Fitting a minibinder to phosphoribosylglycinamide formyltransferase 1

This site on bacterial phosphoribosylglycinamide formyltransferase 1 mixes arginines, acidic side chains and nonpolar patches. Charged groups are comfortable in water, so a binder must make up for the hydration they lose while also fitting the shape of the surface.

The target sequence is: MLEVGWFSTGRGEGSRGLLQSAVEAIHRGYLKARIRFVFCNREPGEHEGSDRFMALVRSYRIPLLTLSSRRFRKERGAPTFDSVRLDYDRVVLTLIEPYAPQVVVLAGYMLIVGGELCRRYPMLNLHPALPHGPQGTWQEVIWALIAQQARESGAMVHLATEEVDRGPAITYVSFPIQGDRFAPLWEEVKGLSVEEMQKRWGESLALFQAIRQEGMKRERPLLVETLRAFAEGHLRLVDGQPQRADGQPLPLCLNEVVERALQEHTIPQV

The starting minibinder, 72 residues long, is: GLSPLQRRILAEMVAEYRRTHQYYEEEEELLGVLAYKMRQRFRSLGVTDEAEVQRQLNEVIEEVFKIIAAER

Predicted complex (target, then binder):
């Protein structure tokens, strides 16, 4: 039984959907794990989306831990959260230590986790790009793929470290973004720069939306299948570092199991 | 005024702010990320004393706030 901690700001449907997917997989016996707690960096009344997320956590009867990052910064007169991050993370450590998680999932958690916390608990982060793919926000990733005329996109789970988005990749899923449904979408923008595309359509660009949609479909099953790989012993943690049990190098490709999950419609469509 | 190193990092931070601010629902979240990256950037460029990093970072952050305010 894999013992999991769960961190989220809980802002939107994506954060709720990731939690729902994991809990549903646990309840049907597909994922042999236990979510020991959910930590949220908001408190009731601070944000409508986070309030919905916290209500969802309570409905699952999972222990909910909160510490408002906004209040923490303001009470200390800090100009940005960066100057209080270490102190904040130390308080978070005291809150989560009694639960002794084996691994922590960062699912829509909007704060950077500092080095002490990352080193104390292995933290899994979902990033909507392939290993060695573009870095940055999910919007920046999609624009970079378009600028590069990339042949594929993907999503990965990586270990969070002090370097934002640069920790080792653990698992990934890939999908083509050329040909098939994408061919007419690429034709629509042929000869245009990304700057021209952004000015004309912004994020409403059909190509942008199609890449986003295909990635979003795969994020939830990727996370569930990554946790399942740990629970079943295909992935393991040795001194907080992920390894494949079969001795092959990371990252582990999860295309087959994720595509099977999509065909079975086990993850809600966006 | 700002040192040449600080001006380099300020330019990088302002460029990233302008490129990404529309993607953040809360500006506070973006500023926290930018300040964190700036700290790492000072370290990568050879500023290893944390008190010195914090002092230089605070000066750059003040200039970022002035620029942001002027653009509103």
């Amino acid at each position: 039984m894999l013992e999991v901690g769960w961190f989220s700001t809980g802002r939107g449907e994506g954060s709720r959907g990731l939690l729902q997917s994991a809990v549903e997989a646990i309840h049907r016996g597909y994922l042999k794990a236990r979510i020991r707690f959910v930590f949220c960096n908001r408190e009731p009344g601070e944000h409508e989306g986070s309030d919905r997320f916290m209500a969802l956590v309570r409905s699952y009867r999972i222990p909910l831990l909160t510490l408002s990052s906004r209040r923490f910064r303001k009470e200390r007169g800090a100009p940005t959260f960066d100057s209080v991050r270490l102190d904040y993370d130390r308080v978070v450590l005291t809150l989560i230590e009694p639960y002794a998680p084996q691994v922590v999932v960062l699912a829509g958690y909007m704060l950077i986790v500092g080095g002490e916390l990352c080193r104390r608990y292995p933290m899994l982060n979902l990033h909507p790009a392939l290993p060695h793919g573009p870095q940055g926000t999910w919007q920046e990733v999609i624009w970079a793929l378009i600028a590069q005329q990339a042949r594929e996109s993907g999503a990965m789970v990586h270990l969070a470290t002090e370097e934002v988005d640069r920790g080792p990749a653990i698992t990934y899923v890939s999908f083509p973004i050329q040909g098939d449904r994408f061919a007419p979408l690429w034709e629509e923008v042929k000869g245009l720069s990304v700057e021209e595309m952004q000015k004309r359509w912004g994020e409403s660009l059909a190509l942008f939306q199609a890449i986003r949609q295909e990635g979003m479909k795969r994020e939830r099953p990727l996370l569930v299948e990554t946790l399942r790989a740990f629970a079943e012993g295909h992935l393991r943690l040795v001194d907080g570092q992920p390894q494949r049990a079969d001795g092959q190098p990371l990252p582990l490709c999860l295309n087959e199991v994720v595509e099977r999950a999509l065909q079975e419609h086990t993850i809600p469509q966006v | 005024g700002l040192s040449p190193l600080q001006r380099r990092i300020l330019a990088e931070m302002v460029a990233e702010y302008r490129r990404t601010h529309q993607y953040y629902e809360e500006e506070e979240e973006l500023l926290g990320v930018l300040a964190y990256k700036m700290r790492q950037r000072f370290r990568s460029l050879g500023v290893t004393d944390e008190a010195e990093v914090q002092r230089q970072l605070n000066e750059v952050i003040e200039e970022v706030f002035k620029i942001i305010a002027a653009e509103r």

All structures here are predicted, and every verdict on binding is computed from them rather than measured.

At the start, the binder's first helix lies against target Q139 and E140. The following loop and the beginning of the second helix face target R11, R42, R70 and R73. The second helix continues past target D82, R85, I112 and E162, and the third rests on target P79 and T80. Each new design is built from the best design so far and compared with it.

Next to the starting design, the Y36H variant is predicted to bind the target better. In the binder's second helix, tyrosine lies against target R85, I112, E162 and V164 and hydrogen bonds to the E162 backbone. Histidine keeps all of this except the V164 contact. A smaller polar ring may suit these charged surroundings, though the contacts show no clear reason for the gain. Y36H is carried forward.

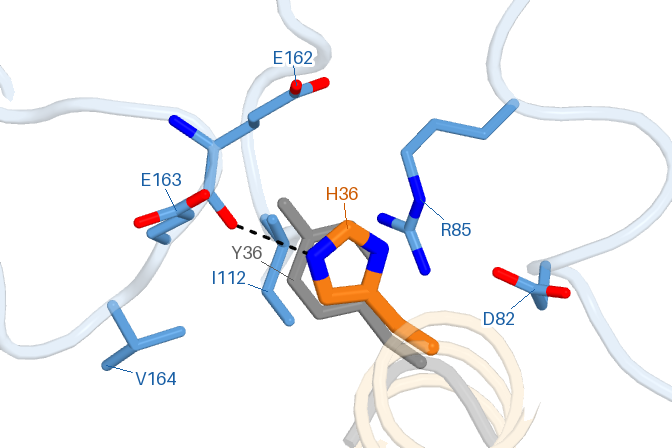
Y36H is shown among target R85, I112, E162 and V164, with the old side chain gray, the new one orange and target residues blue. These views use one predicted model apiece and draw its polar contacts as dashes; the text follows the consensus of the predictions, so the two can differ.

In the calculations, E25D/A35V appears to compromise binding severely. Binder E25, in the loop, forms a salt bridge with target R11 and a hydrogen bond to target H47, while A35 in the second helix sits against target T80 and D82. The variant cannot be placed reliably on the target. Aspartate may be too short, or valine too bulky, and neither substitution is kept.

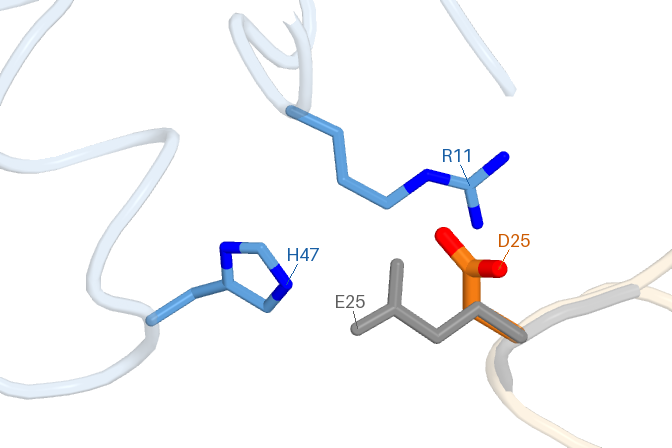
E25D is shown near target R11 and H47, with the variant laid onto the earlier design's pose.

The modelled interface after F65K is plausibly much less stable. Phenylalanine in the third helix rests on target P79, a common pairing of an aromatic ring with proline, whereas lysine only grazes it. Packing also disappears between binder Y23 and target E140, and between binder E29 and target M110. In this setting, lysine seems to offer little in return for the ring, so F65 stays.

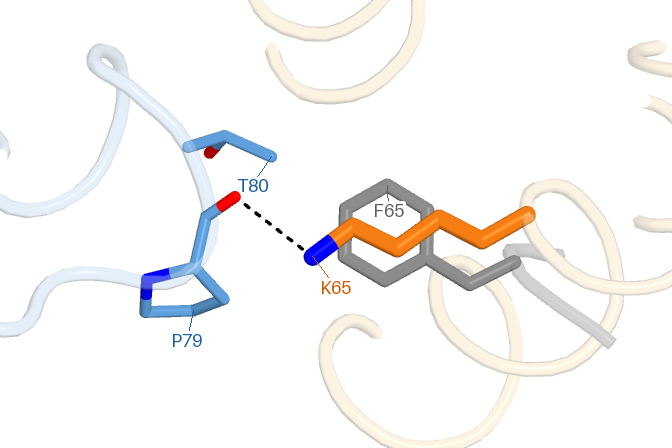
F65K is shown beside target P79 and T80.

Compared with the best design so far, the E26K/R39I variant is predicted to bind far worse. Loop residue E26 pairs with target R42 and R70, and R39 in the second helix pairs with target D82. The variant has no dependable bound structure. Reversing one charge and removing the other could each do harm, and both are dropped.

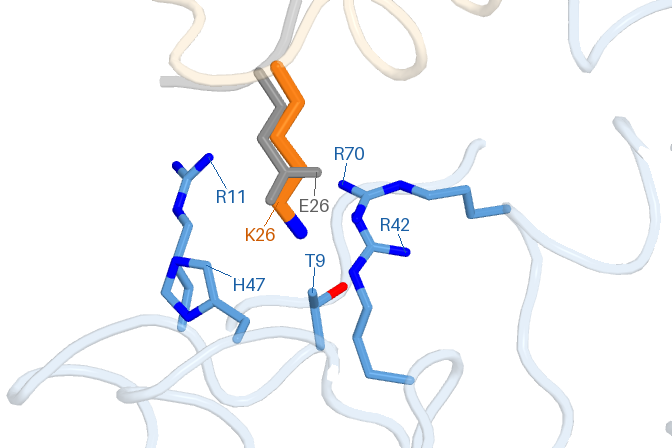
E26K is superposed on the earlier design's pose, near target R11, R42 and R70.

By prediction, E25R appears to weaken binding greatly. It puts a positive side chain where the binder's glutamate pairs with target R11, and no trustworthy placement emerges. Because this substitution comes alone, it points to position 25 itself, probably through attraction turning into repulsion. Glutamate is retained.

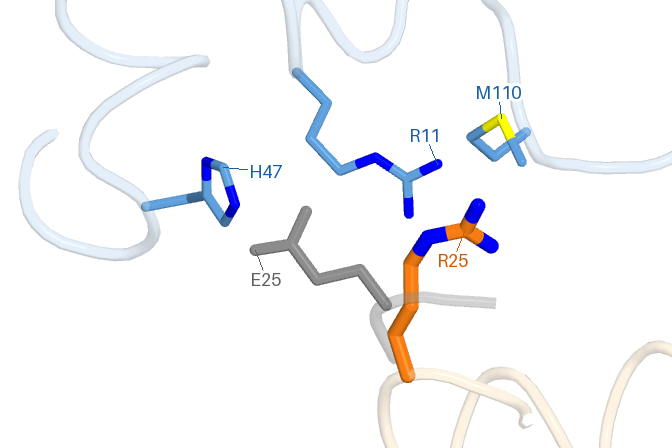
E25R is overlaid on the earlier design's pose, with target R11, H47 and M110.

After E29F/R39W/Q40I/I61V, the computed interface is plausibly less stable. In the second helix, E29 bridges to target R11 and R42 and touches target M110. Phenylalanine gives up the charge pairing but lies against those same residues, as well as target T9 and L111. Binder W39 loses the salt bridge to target D82, V61 loosens the contact with target T80, and position 40 stays marginal. Elsewhere, binder H36 gains a hydrogen bond to target D82 while E25 loses its bond to target H47. No single substitution can be blamed, and the set is discarded.

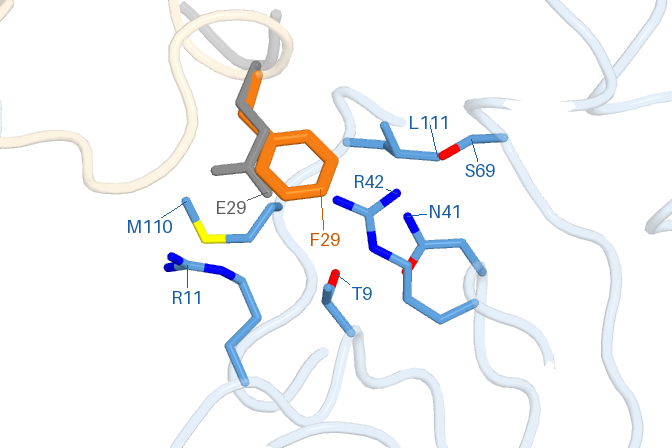
E29F is shown among target T9, R11, R42, M110 and L111.

Against the best design so far, the Q54H/N58P variant is expected to bind much more weakly. Both positions are in the third helix, where Q54 just brushes target S83 and N58 has no lasting contact. Lost contacts therefore explain little, and the variant's placement is uncertain. Proline lacks the backbone hydrogen that a helix relies on and may distort the binder. Neither substitution is adopted.

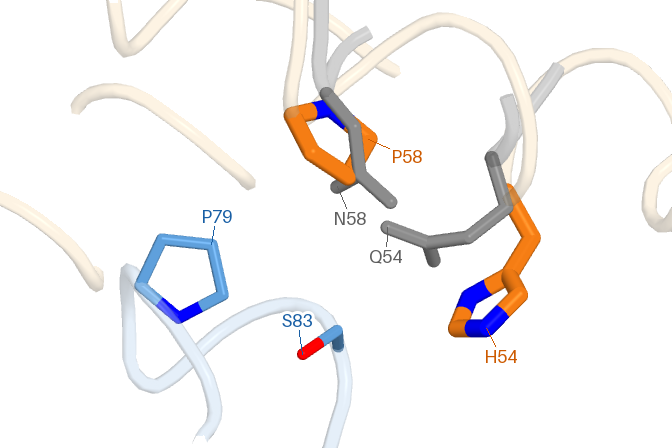
Q54H/N58P is laid onto the earlier design's pose, beside target P79 and S83.

In the models, E29G appears to undermine binding badly. Glycine removes the salt bridges to target R11 and R42 along with the packing against M110. Binder E26 settles against target R11, but E25 loses its bond to target H47 and E28 its salt bridge to target R70. An empty space and a more flexible helix are likely causes, and the design is set aside.

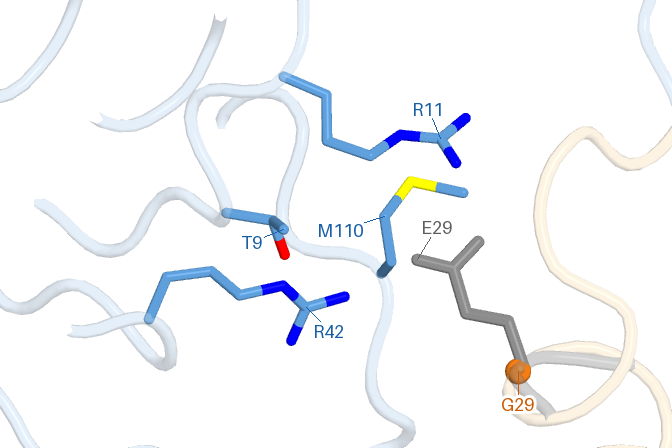
E29G is shown with target T9, R11, R42 and M110.

With E28D/H36L, the predicted interface is plausibly far less stable. Binder E28, early in the second helix, lies along target R70 and R73 and pairs with their charges, while H36 hydrogen bonds to the backbone of target E162. Aspartate shortens the reach, and a leucine side chain cannot make that bond. Either could matter, but there is no reliable structure to check. Both are rejected.

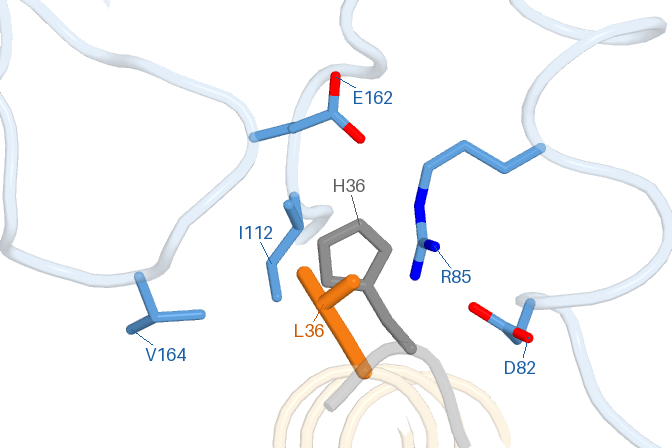
H36L is shown near target R85, I112 and E162.

Next to the best design so far, the E25K variant is predicted to bind far worse. Lysine places its positive charge close to target R11, glutamate's former partner, and binder Y23 slips away from target T137. Together with E25R, this supports the inference that the loop needs an acid here. E25 remains.

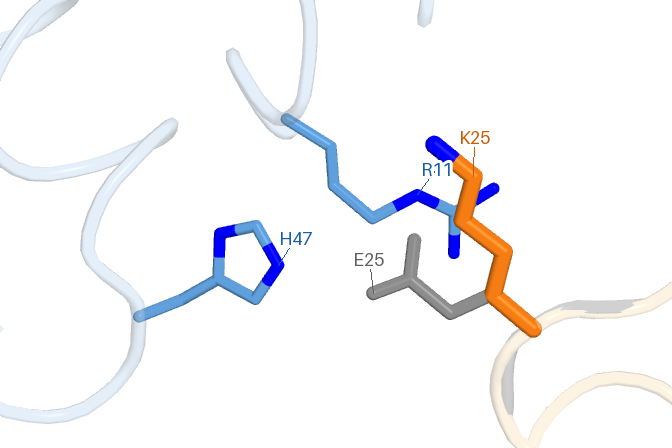
E25K is shown next to target R11 and H47.

Computationally, H36Y/Q54E appears to be neutral. Tyrosine regains its contact with target V164 and keeps the bond to the E162 backbone, while binder E54 skims target S83 as glutamine does. Either ring seems workable at position 36, though the accompanying substitution clouds the comparison. The Y36H design remains the best so far.

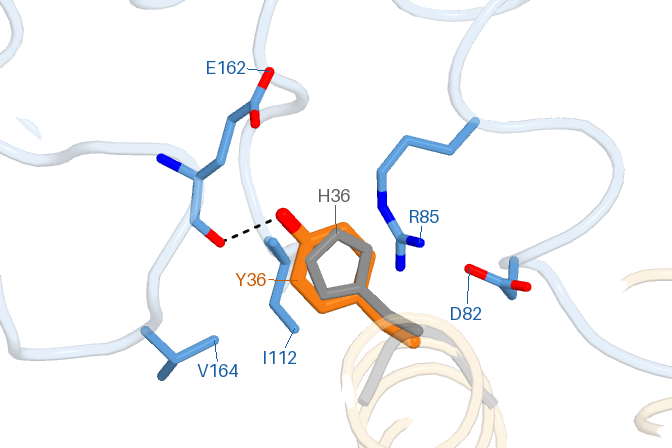
H36Y is shown among target R85, I112, E162 and V164.

The modelled interface after R19V/E29P/Q54G/I61L is plausibly much less stable. Valine in the first helix gives up a salt bridge to target E140. Binder P29 loses the pairing with target R11 and R42 and hardly reaches M110. Binder G54 has no lasting contact, while L61 still rests on target T80. Proline and glycine may also weaken their helices, so several causes are possible. None of these substitutions is kept.

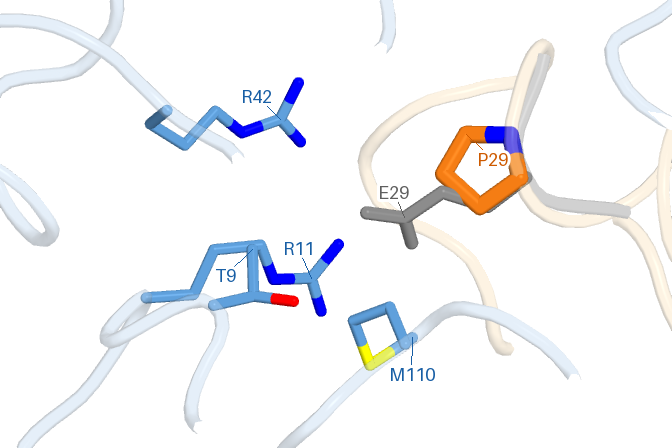
E29P is shown facing target R11, R42 and M110.

Relative to the best design so far, the Y23Q/E26W variant is expected to bind far worse. Y23 in the first helix covers target T137, Q139 and E140, whereas glutamine scarcely meets Q139. Tryptophan finds nothing to replace the loop's salt bridges to target R42 and R70, and binder E29 loses its pairing with target R11. Lost packing and lost charge may both contribute, and the pair is dropped.

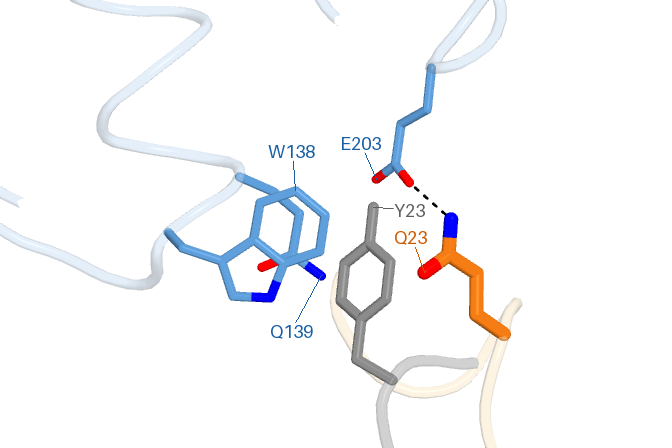
Y23Q is shown near target W138, Q139 and E203, with the old binder laid onto the new pose.

In the calculations, T20R/G32D/I61S/V64L appears to boost binding. In the first helix, R20 forms a salt bridge with target E140, which threonine hardly reaches. In the second, G32 offers only a backbone hydrogen bond to target R85. Aspartate pairs with that arginine, lies against target F81 and hydrogen bonds to the backbone of target D82, although it also approaches D82's negative charge.

In the third helix, S61 gives up contact with target T80 while F65 picks it up, and position 64 stays off the interface. Binder V33 also loses touch with target I112. The new polar contacts plausibly outweigh these costs, but no substitution is isolated. All four are carried forward.

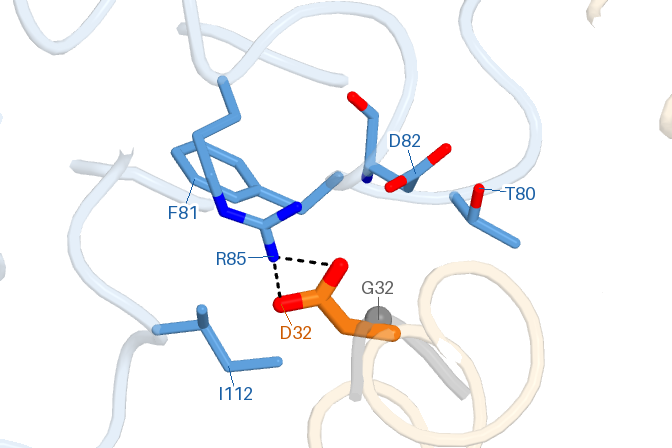
G32D is shown among target F81, D82 and R85.

After E29I/F65K, the computed interface is plausibly more stable. Isoleucine surrenders the salt bridges to target R11 and R42 but keeps the packing against M110 that glycine and proline largely lose. Binder K65 leaves target T80, yet lies against target P79 and hydrogen bonds to its backbone, despite the nearby positive charge of target R73. Binder N58 and S61 now also meet target P79, and Q54 meets target S83.

F65K alone fares badly in the earlier background, so its effect may depend on I29 or on the intervening substitutions, or I29 may simply outweigh it. Both are carried forward.

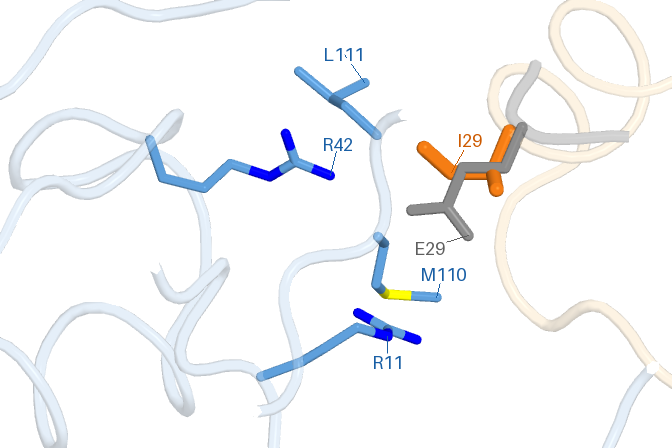
E29I is shown with target R11, R42, M110 and L111.

Next to the best design so far, the Y23F/E28R variant is predicted to bind far worse. Phenylalanine stays against target Q139 and E140 and trades T137 for W143. Arginine replaces the salt bridges to target R70 and R73 with a positive charge near target R42 and R70, and binder E26 loses its own pairing with R70. Charge reversal is the likelier cause, though it is not tested alone. Neither substitution is kept.

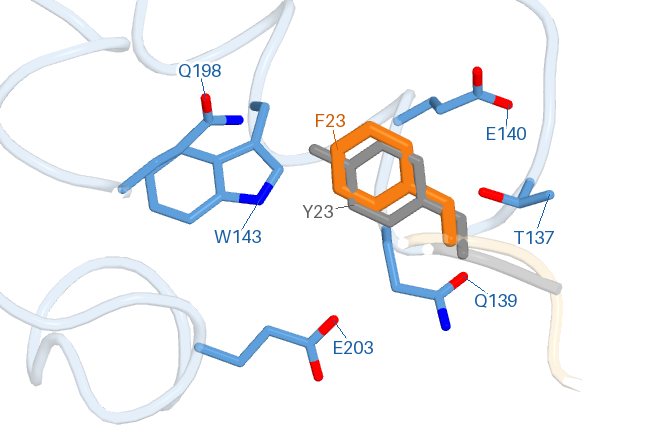
Y23F is shown among target T137, Q139, E140 and W143.

The best design overall carries T20R/E29I/G32D/Y36H/I61S/V64L/F65K. It is predicted to bind far better than the start, and its interface is modelled with confidence.

Its sequence is: GLSPLQRRILAEMVAEYRRRHQYYEEEEILLDVLAHKMRQRFRSLGVTDEAEVQRQLNEVSEELKKIIAAER

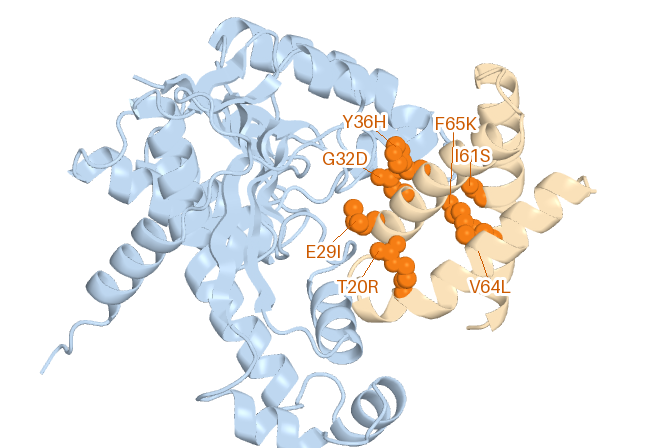
The whole final complex shows the target in pale blue, the binder in pale orange and side chains that differ from the start as orange spheres.

The predictions favor glutamates at binder positions 25, 26 and 28, facing target R11, R42, R70 and R73, with the most direct evidence at position 25. The preferred design extends this charge matching through binder R20 to target E140, D32 to target R85 and R39 to target D82. It also has an aromatic ring at 23 over target Q139, a side chain at 29 that packs against target M110 and need not be charged, and a ring at 36 that hydrogen bonds to the backbone of target E162. Position 65 is best kept against target P79, using phenylalanine or, in a suitable background, lysine. The predictions disfavor positive charges facing the arginine cluster and glycine at 29. Less directly, they also argue against shortening the glutamates at 25 and 28 or putting proline into the second or third helix.